Biochemist: The target is a cysteine methyltransferase from Armatimonadota: MGVKEDIFAVVRTIPRGMVLSYGQVAEMLPTGPMPARIVGQIMAQSPPDVPWQRVVARDGTLAIAKRSPAMAAQQRQLLESEGVTFDPAGRVNMDRHCWQTGGFVGGLFDDE

The starting minibinder is: MSLAEIAKEFLEAIEEAFKKMLEGGNKEEILKAVKKEADKNPELKRLYRKFEKAYDHLLNMEKEIAKGLAPLVVKRMAFILKKIVKKQ

A model of the two together, with the target as the first chain:
Amino acid sequence: MGVKEDIFAVVRTIPRGMVLSYGQVAEMLPTGPMPARIVGQIMAQSPPDVPWQRVVARDGTLAIAKRSPAMAAQQRQLLESEGVTFDPAGRVNMDRHCWQTGGFVGGLFDDE
Amino acid sequence: MSLAEIAKEFLEAIEEAFKKMLEGGNKEEILKAVKKEADKNPELKRLYRKFEKAYDHLLNMEKEIAKGLAPLVVKRMAFILKKIVKKQ
């Protein structure tokens, strides 16, 4: 199974109404961490069944806005339909919506 | 028995543990079986503690989420075990 499939498998585990950062997804990969930018590049190829909307920048920014304001609007719509809230700057309220348990599991093996 | 064989049996016990967890098996019995394999080598004892924490977190998740994460944890532990065996 390749890195792309591993990324999609991680993203599929993110619960509705929760998000992870690109860096957190990278930390959950079996081979160890990789640059968060690479995760973002691969996410652009997400099949329809992967909840790509649940991956955001560490600060809650919808990073896809730099390439496509239309896709950022779609991402926000999908996240809001899941109960995700945004601050006035347009960032996800990470204190509320960051998936802490998933991030903790991913980090258990960081020193291995 | 070689470290490689011990590590392989430990990994297989971990895979079986997550399968039994998802089937609703008894936690004490499941963890005991994994610990038995881990006790064969100090590096595995150390890694067992991380496995146990991962097990507890997955047990507290919704079953479909845990079912998706368990293979990723196993794959990560397999990678770490390869490094441990290679050092020997």
């Amino acid at each position: 199974m390749g890195v792309k499939e591993d990324i999609f498998a991680v993203v599929r585990t993110i619960p509705r109404g929760m998000v992870l950062s690109y860096g957190q997804v990278a930390e959950m990969l079996p081979t160890g961490p990789m640059p968060a930018r690479i995760v973002g590049q691969i996410m652009a190829q997400s099949p329809p069944d992967v909840p790509w909307q649940r991956v955001v920048a560490r600060d809650g920014t919808l990073a896809i806005a730099k390439r496509s304001p239309a896709m950022a609007a779609q991402q926000r719509q999908l996240l809001e339909s899941e109960g995700v809230t945004f601050d006035p700057a347009g960032r996800v309220n990470m204190d509320r919506h960051c998936w802490q348990t998933g991030g903790f599991v991913g980090g258990l093996f960081d020193d291995e | 028995m070689s470290l490689a064989e011990i590590a392989k049996e430990f990994l297989e016990a971990i895979e079986e543990a997550f399968k039994k967890m998802l089937e609703g098996g008894n936690k004490e019995e499941i963890l005991k079986a994994v610990k038995k394999e881990a006790d064969k080598n100090p590096e595995l004892k150390r890694l067992y503690r991380k496995f146990e924490k991962a097990y507890d977190h997955l047990l507290n998740m919704e079953k479909e989420i845990a079912k998706g994460l368990a293979p990723l944890v196993v794959k990560r532990m397999a990678f770490i075990l390869k490094k441990i065996v290679k050092k020997q």

Structural biologist: All structures and outcomes here are computed rather than measured, with each effect judged by comparing predicted interfaces.

Biochemist: The first step edits the binder with R46N, H57L and R76L. R46 forms a salt bridge with target E112, H57 touches target F104 and V105, and R76 hydrogen-bonds to the target's E27 backbone while resting against P30 and F109. Should this variant bind worse?

Structural biologist: Yes, it is predicted to be worse, so the starting design remains the parent sequence. The binder cannot be placed reliably. Losing the arginines' polar contacts may matter, but the edits cannot be separated.

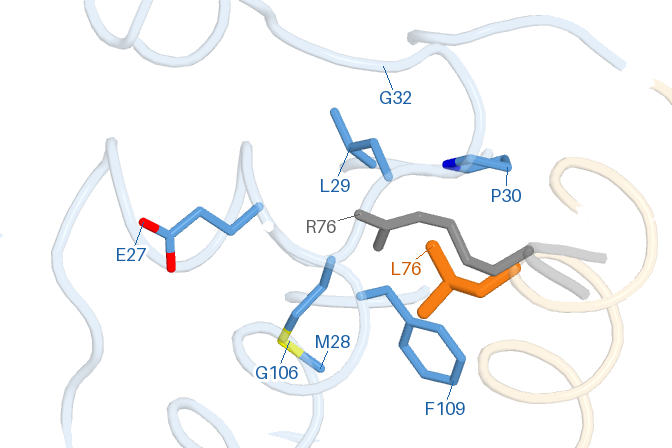
R76L near target E27, P30 and F109, with the old side chain gray, the new one orange and target residues blue. Here and below, any dashes link polar atoms that lie close in one sampled model; some don't hold up in repeat predictions, and the text doesn't count them.

Biochemist: Binder K75, in helix 4, forms a salt bridge with target D6 and touches P30. True or false: K75P weakens binding.

Structural biologist: True, predicted binding is weaker, and no dependable arrangement emerges. Proline removes the charge and lacks the backbone NH a helix needs, and either could hurt.

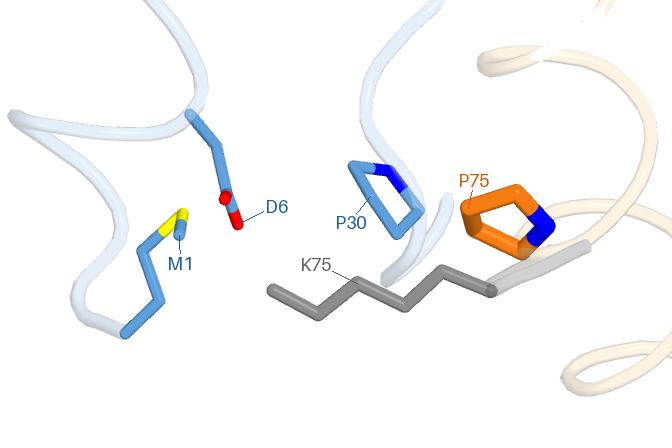
K75P beside target M1, D6 and P30.

Biochemist: Binder H57, in helix 3, lies against target F104 and V105. Is H57V likely to strengthen binding?

Structural biologist: Yes, the prediction improves, and H57V enters the parent sequence. Valine keeps the same partners, although binder L47 loses contact with target F109. A small nonpolar side chain may suit this hydrophobic patch better than a polar ring.

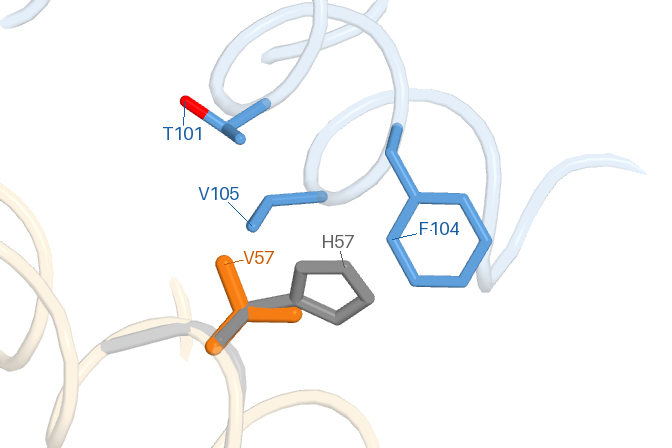
H57V beside target T101, F104 and V105.

Biochemist: On this new parent sequence, what verdict would you give K75P, again replacing the lysine that meets target D6 and P30?

Structural biologist: Unfavourable; predicted binding falls sharply, again without a trustworthy placement. Binder V57 apparently cannot offset a lost salt bridge and a possibly distorted helix.

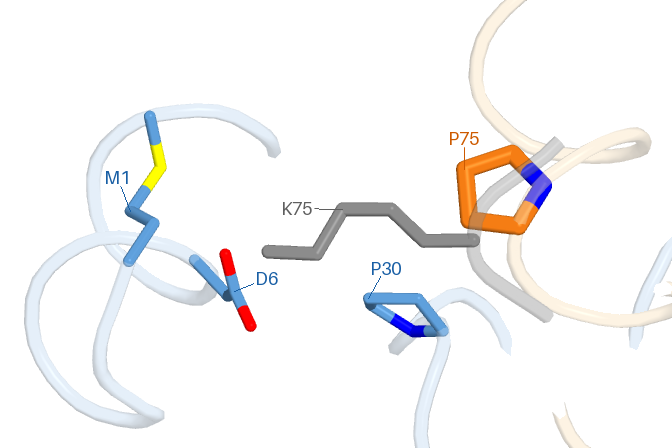
K75P with target M1, D6 and P30.

Biochemist: Next come M61E, V74T and R76K. Binder loop residue M61 touches target W99 and T101, while V74 has no lasting contact. R76 now bonds to the target backbone at E27, L29 and F109, and leans on P30, G32 and F109. Does the binder stick better?

Structural biologist: Yes, modelled binding improves, and all three are carried forward. E61 hydrogen-bonds to target T101, and T74 stays unengaged. K76 bonds to the target's E27 and L29 backbone, lying against L29, P30 and F109. Binder K53 gains target F104, and binder V57 trades target V105 for T101. The new bond to T101 may help, but no edit is isolated.

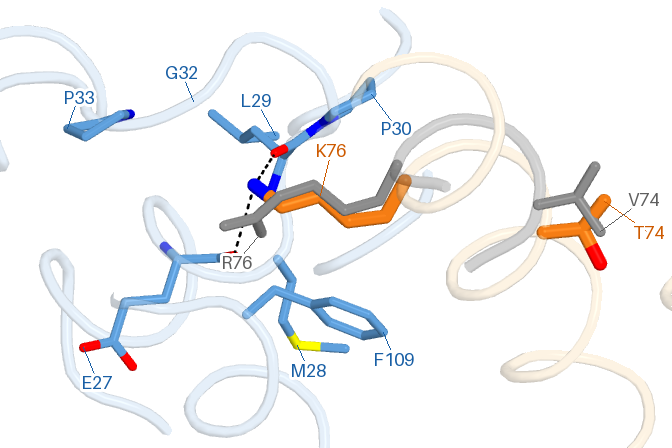
R76K and V74T with target E27, L29, P30 and F109.

Biochemist: Now take L47H, E61H and I80V. Binder L47 grazes target E112, E61 bonds to target T101, and I80 in helix 4 meets target F109 and E112. Should this bind worse than the parent sequence?

Structural biologist: Yes, it is computed to be worse and is dropped. The new residues keep those contacts, and binder V73 gains target V105. However, binder K50 loses its salt bridge to target E112, and binder K53 and V57 leave target L108 and T101, respectively. Helix 3 may be seated less well.

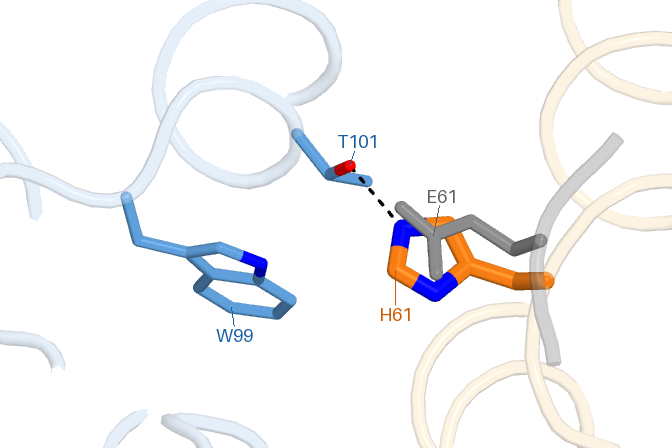
E61H beside target W99 and T101.

Biochemist: Binder K32, in helix 2, has no persistent target contact. True or false: K32A makes a weaker binder.

Structural biologist: False; predicted binding barely shifts, and the parent sequence stays. Alanine makes no regular contact either, as expected away from the interface.

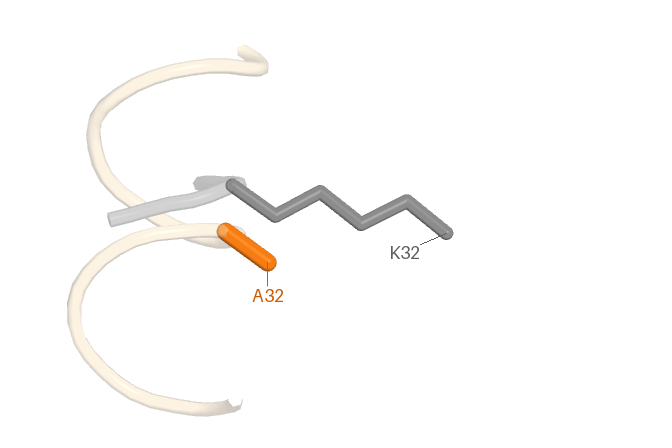
K32A, with no target residue close enough to draw.

Biochemist: Binder L72, in helix 4, rests on target V10. Is L72M likely to strengthen binding?

Structural biologist: No, it is predicted to weaken it. Methionine touches target A9 as well as V10, so the contacts do not explain the decline. Its flexible chain may be costlier to hold in place.

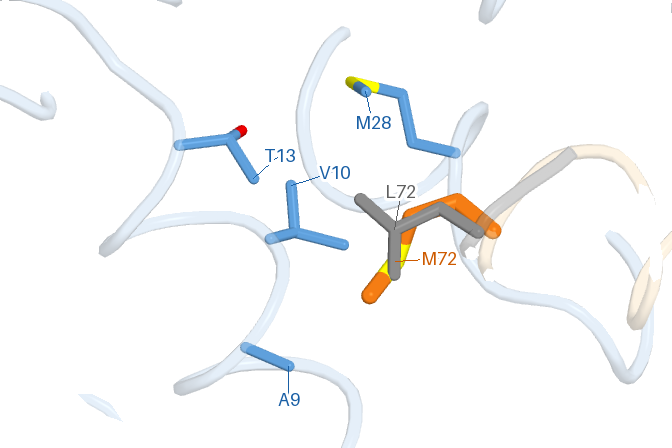
L72M among target A9, V10, T13 and M28.

Biochemist: What is your verdict on L72K, replacing that same leucine against target V10?

Structural biologist: Unfavourable; computed binding drops steeply. Lysine also reaches target A9 and V10, while binder K53 loses target F104. Pressing a charge against this largely nonpolar surface probably costs it favourable interactions with water.

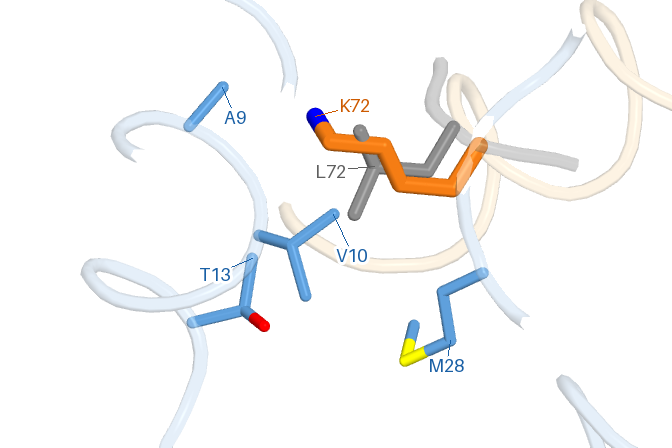
L72K among target A9, V10, T13 and M28.

Biochemist: The next step combines A54H, K76A and I80R. Binder A54, in helix 3, brushes target L108. K76 bonds to the target's E27 and L29 backbone, and I80 touches target F109 and E112. Do these make the binder stick better?

Structural biologist: No, predicted binding is far worse, with no reliable docking. Crowding by histidine, lost backbone bonds and a charge replacing a hydrophobic contact are all possible causes.

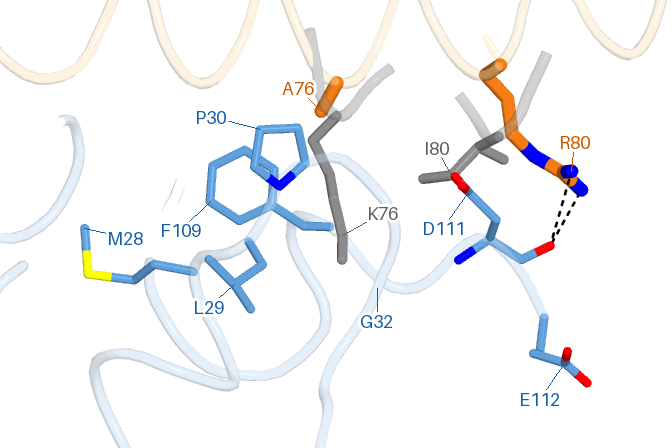
K76A and I80R near target L29, P30, F109 and E112.

Biochemist: L72I swaps the leucine on target V10 for its isomer. Should that bind worse than the parent sequence?

Structural biologist: No, it is expected to bind better, and it is kept. Isoleucine contacts target A9, V10 and M28. Methionine and lysine also reach A9, so the advantage probably lies in a branched, nonpolar shape that fits against M28 too.

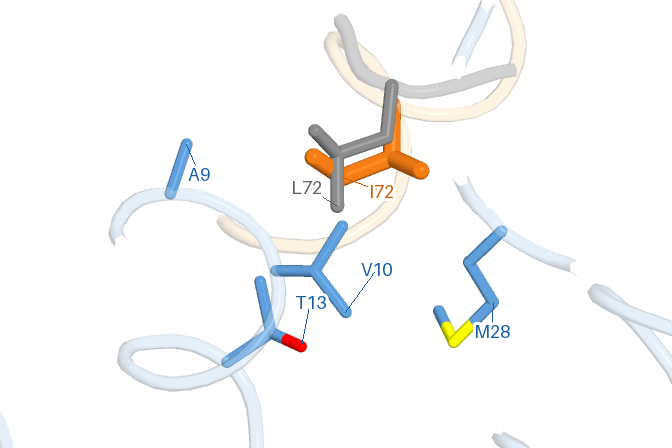
L72I among target A9, V10, T13 and M28.

Biochemist: Consider A38G, K45L and F79Y. Binder A38 in helix 2 and K45 in helix 3 lack stable target contacts, while F79 in helix 4 covers target P30 and T31. True or false: these weaken binding.

Structural biologist: False, predicted binding is stronger, and all three join the parent sequence. Y79 keeps the ring contacts, adds target G32 and hydrogen-bonds to its backbone, though binder K50 loses its packing against target E112. The tyrosine hydroxyl is a plausible contributor, but the other edits could matter too.

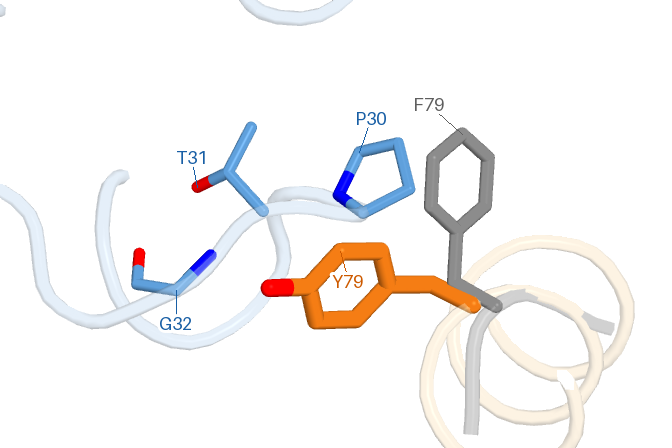
F79Y beside target P30, T31 and G32.

Biochemist: Are R46M, V57I and K76R together likely to strengthen binding? Binder R46 pairs with target E112, V57 touches target T101 and F104, and K76 bonds to the target's E27 and L29 backbone.

Structural biologist: No, they are predicted to weaken it greatly. M46 disengages, I57 meets target F104 and L108, and R76 keeps the bond to target L29 but loses that to E27. Binder Y79 also lets go of target G32. The lost polar contacts may together account for the fall.

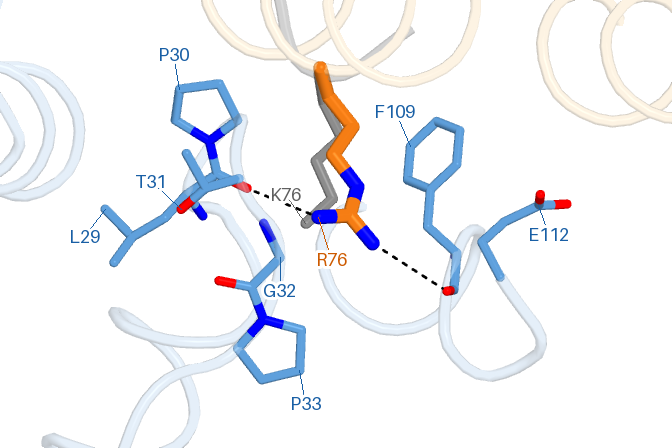
K76R near target L29, P30, G32 and F109.

Biochemist: What verdict does V57I get alone, replacing the valine on target T101 and F104?

Structural biologist: Neutral; modelled binding is flat, so valine stays. Isoleucine exchanges target T101 for L108 while keeping F104, and binder K50 again lies against target E112. This suggests the previous drop involves R46M, K76R or the combination of edits.

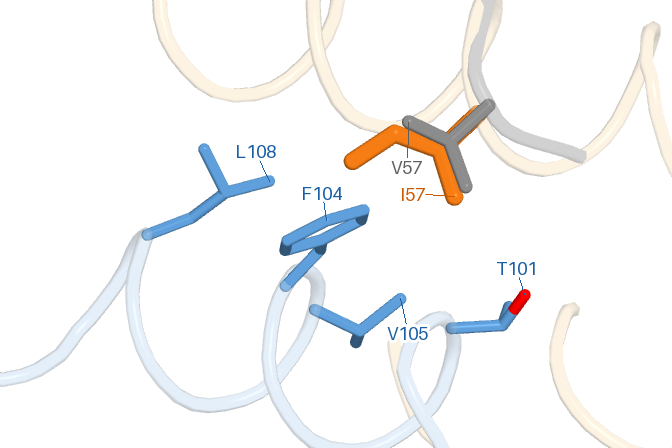
V57I beside target T101, F104, V105 and L108.

Biochemist: Do K50F, E61Y and L69W make the binder stick better? K50, in helix 3, forms salt bridges with target D111 and E112, bonds to the L108 backbone and touches F109. Binder E61 bonds to target T101, and L69 in helix 4 rests on target W99.

Structural biologist: No, computed binding is much worse, and the binder's position becomes uncertain. Phenylalanine cannot supply lysine's polar contacts, and the bulky rings may crowd the interface, though their individual effects are unknown.

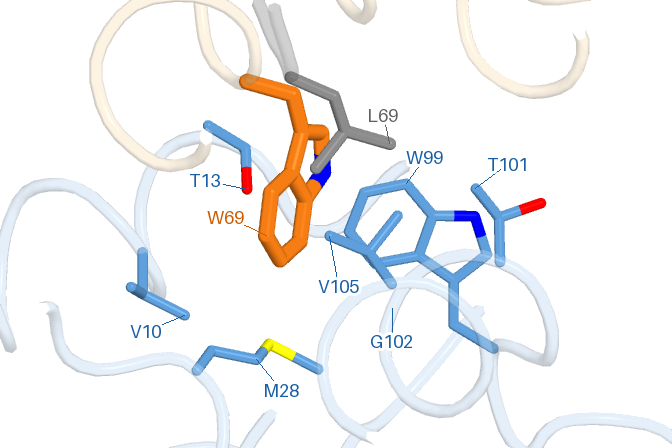
L69W near target V10, T13, M28, W99 and V105.

Biochemist: K75Y replaces the lysine that pairs with target D6 and touches P30. Should it bind worse than the parent sequence?

Structural biologist: Yes, far worse in the prediction. Tyrosine keeps target P30 but loses the salt bridge. Binder I72 also leaves target A9 and T13, and Y79 stops packing against target G32. Since tyrosine and proline both hurt, the charge probably matters beyond any damage to the helix.

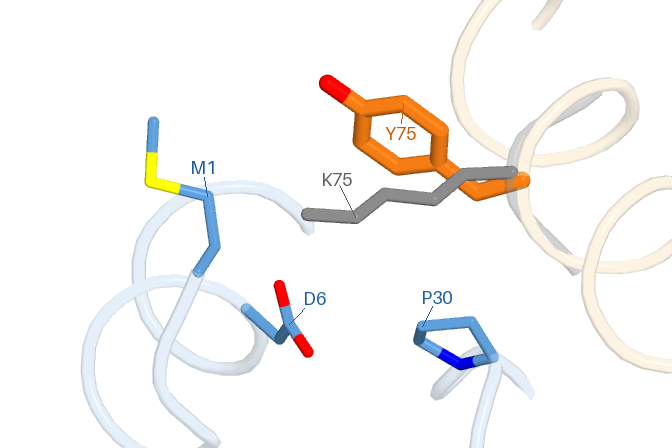
K75Y beside target M1, D6 and P30.

Biochemist: Take K19E, E43K and K76R. Binder K19 in helix 1 and E43 in helix 3 have no consistent target partners, while K76 bonds to the target's E27 and L29 backbone. True or false: this step weakens binding.

Structural biologist: True, it is predicted to be weaker. E19 and K43 remain unengaged, R76 bonds to the target backbone at P30 and F109 instead, and binder Y79 loses its bond to target G32. That bond disappears in both steps containing K76R, so the larger arginine may disturb its neighbour, although neither step isolates it.

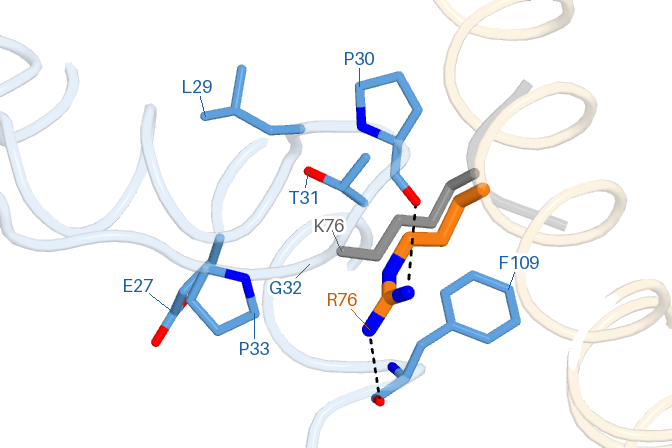
K76R near target E27, L29, P30, G32 and F109.

Biochemist: Are K50N, L69V and Y79L likely to strengthen binding? Binder K50 pairs with target D111 and E112 and bonds to the L108 backbone. L69 touches target W99, and Y79 spans target P30 to G32.

Structural biologist: No, expected binding is much weaker. N50 touches target L108 and F109 without those polar bonds, V69 meets target T13 and W99, and L79 retains only target P30. Elsewhere, the binder gains contacts with target W99 and F109, but its K53 and I72 lose some. The shorter side chains probably give up more than the rearrangement recovers.

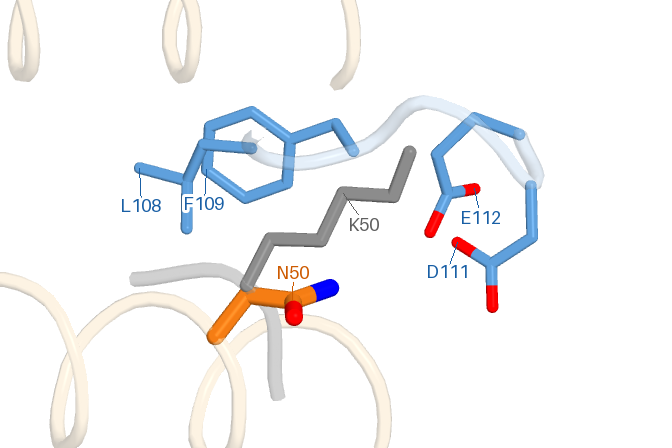
K50N beside target L108, F109, D111 and E112.

Biochemist: Which design is best overall?

Structural biologist: The one carrying A38G, K45L, H57V, M61E, L72I, V74T, R76K and F79Y. It is predicted to bind far better than the start, with a confidently modelled interface: MSLAEIAKEFLEAIEEAFKKMLEGGNKEEILKAVKKEGDKNPELLRLYRKFEKAYDVLLNEEKEIAKGLAPIVTKKMAYILKKIVKKQ

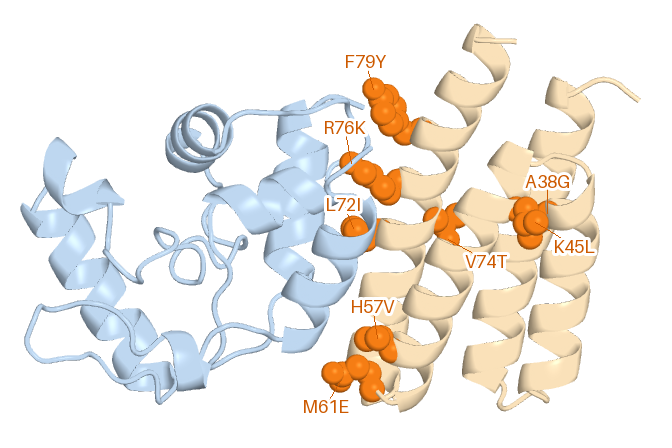
The final complex, with the target pale blue, the binder pale orange and side chains that differ from the start as orange spheres.

Biochemist: So what does this target want from a binder?

Structural biologist: The predictions favour hydrophobic packing bordered by polar bonds, mainly from binder helices 3 and 4. Single edits give the clearest support: isoleucine at 72 against target A9, V10, T13 and M28, valine or isoleucine at 57 against target F104, and lysine at 75 paired with target D6.

Combined edits suggest keeping binder R46 and K50 positive for the target's acidic tail, and using E61 for target T101. They also point to K76 and Y79 for the target backbone at E27, L29 and G32. Nonpolar binder I65 and L69 cover target P15 and W99, while binder M77 and I80 meet target F109, though none is tested alone.

The predictions disfavour proline or tyrosine at binder position 75 and methionine or lysine at 72. Less certainly, they argue against restoring arginine at 76, introducing several bulky rings together, or stripping the polar contacts from 46, 50, 76 and 79.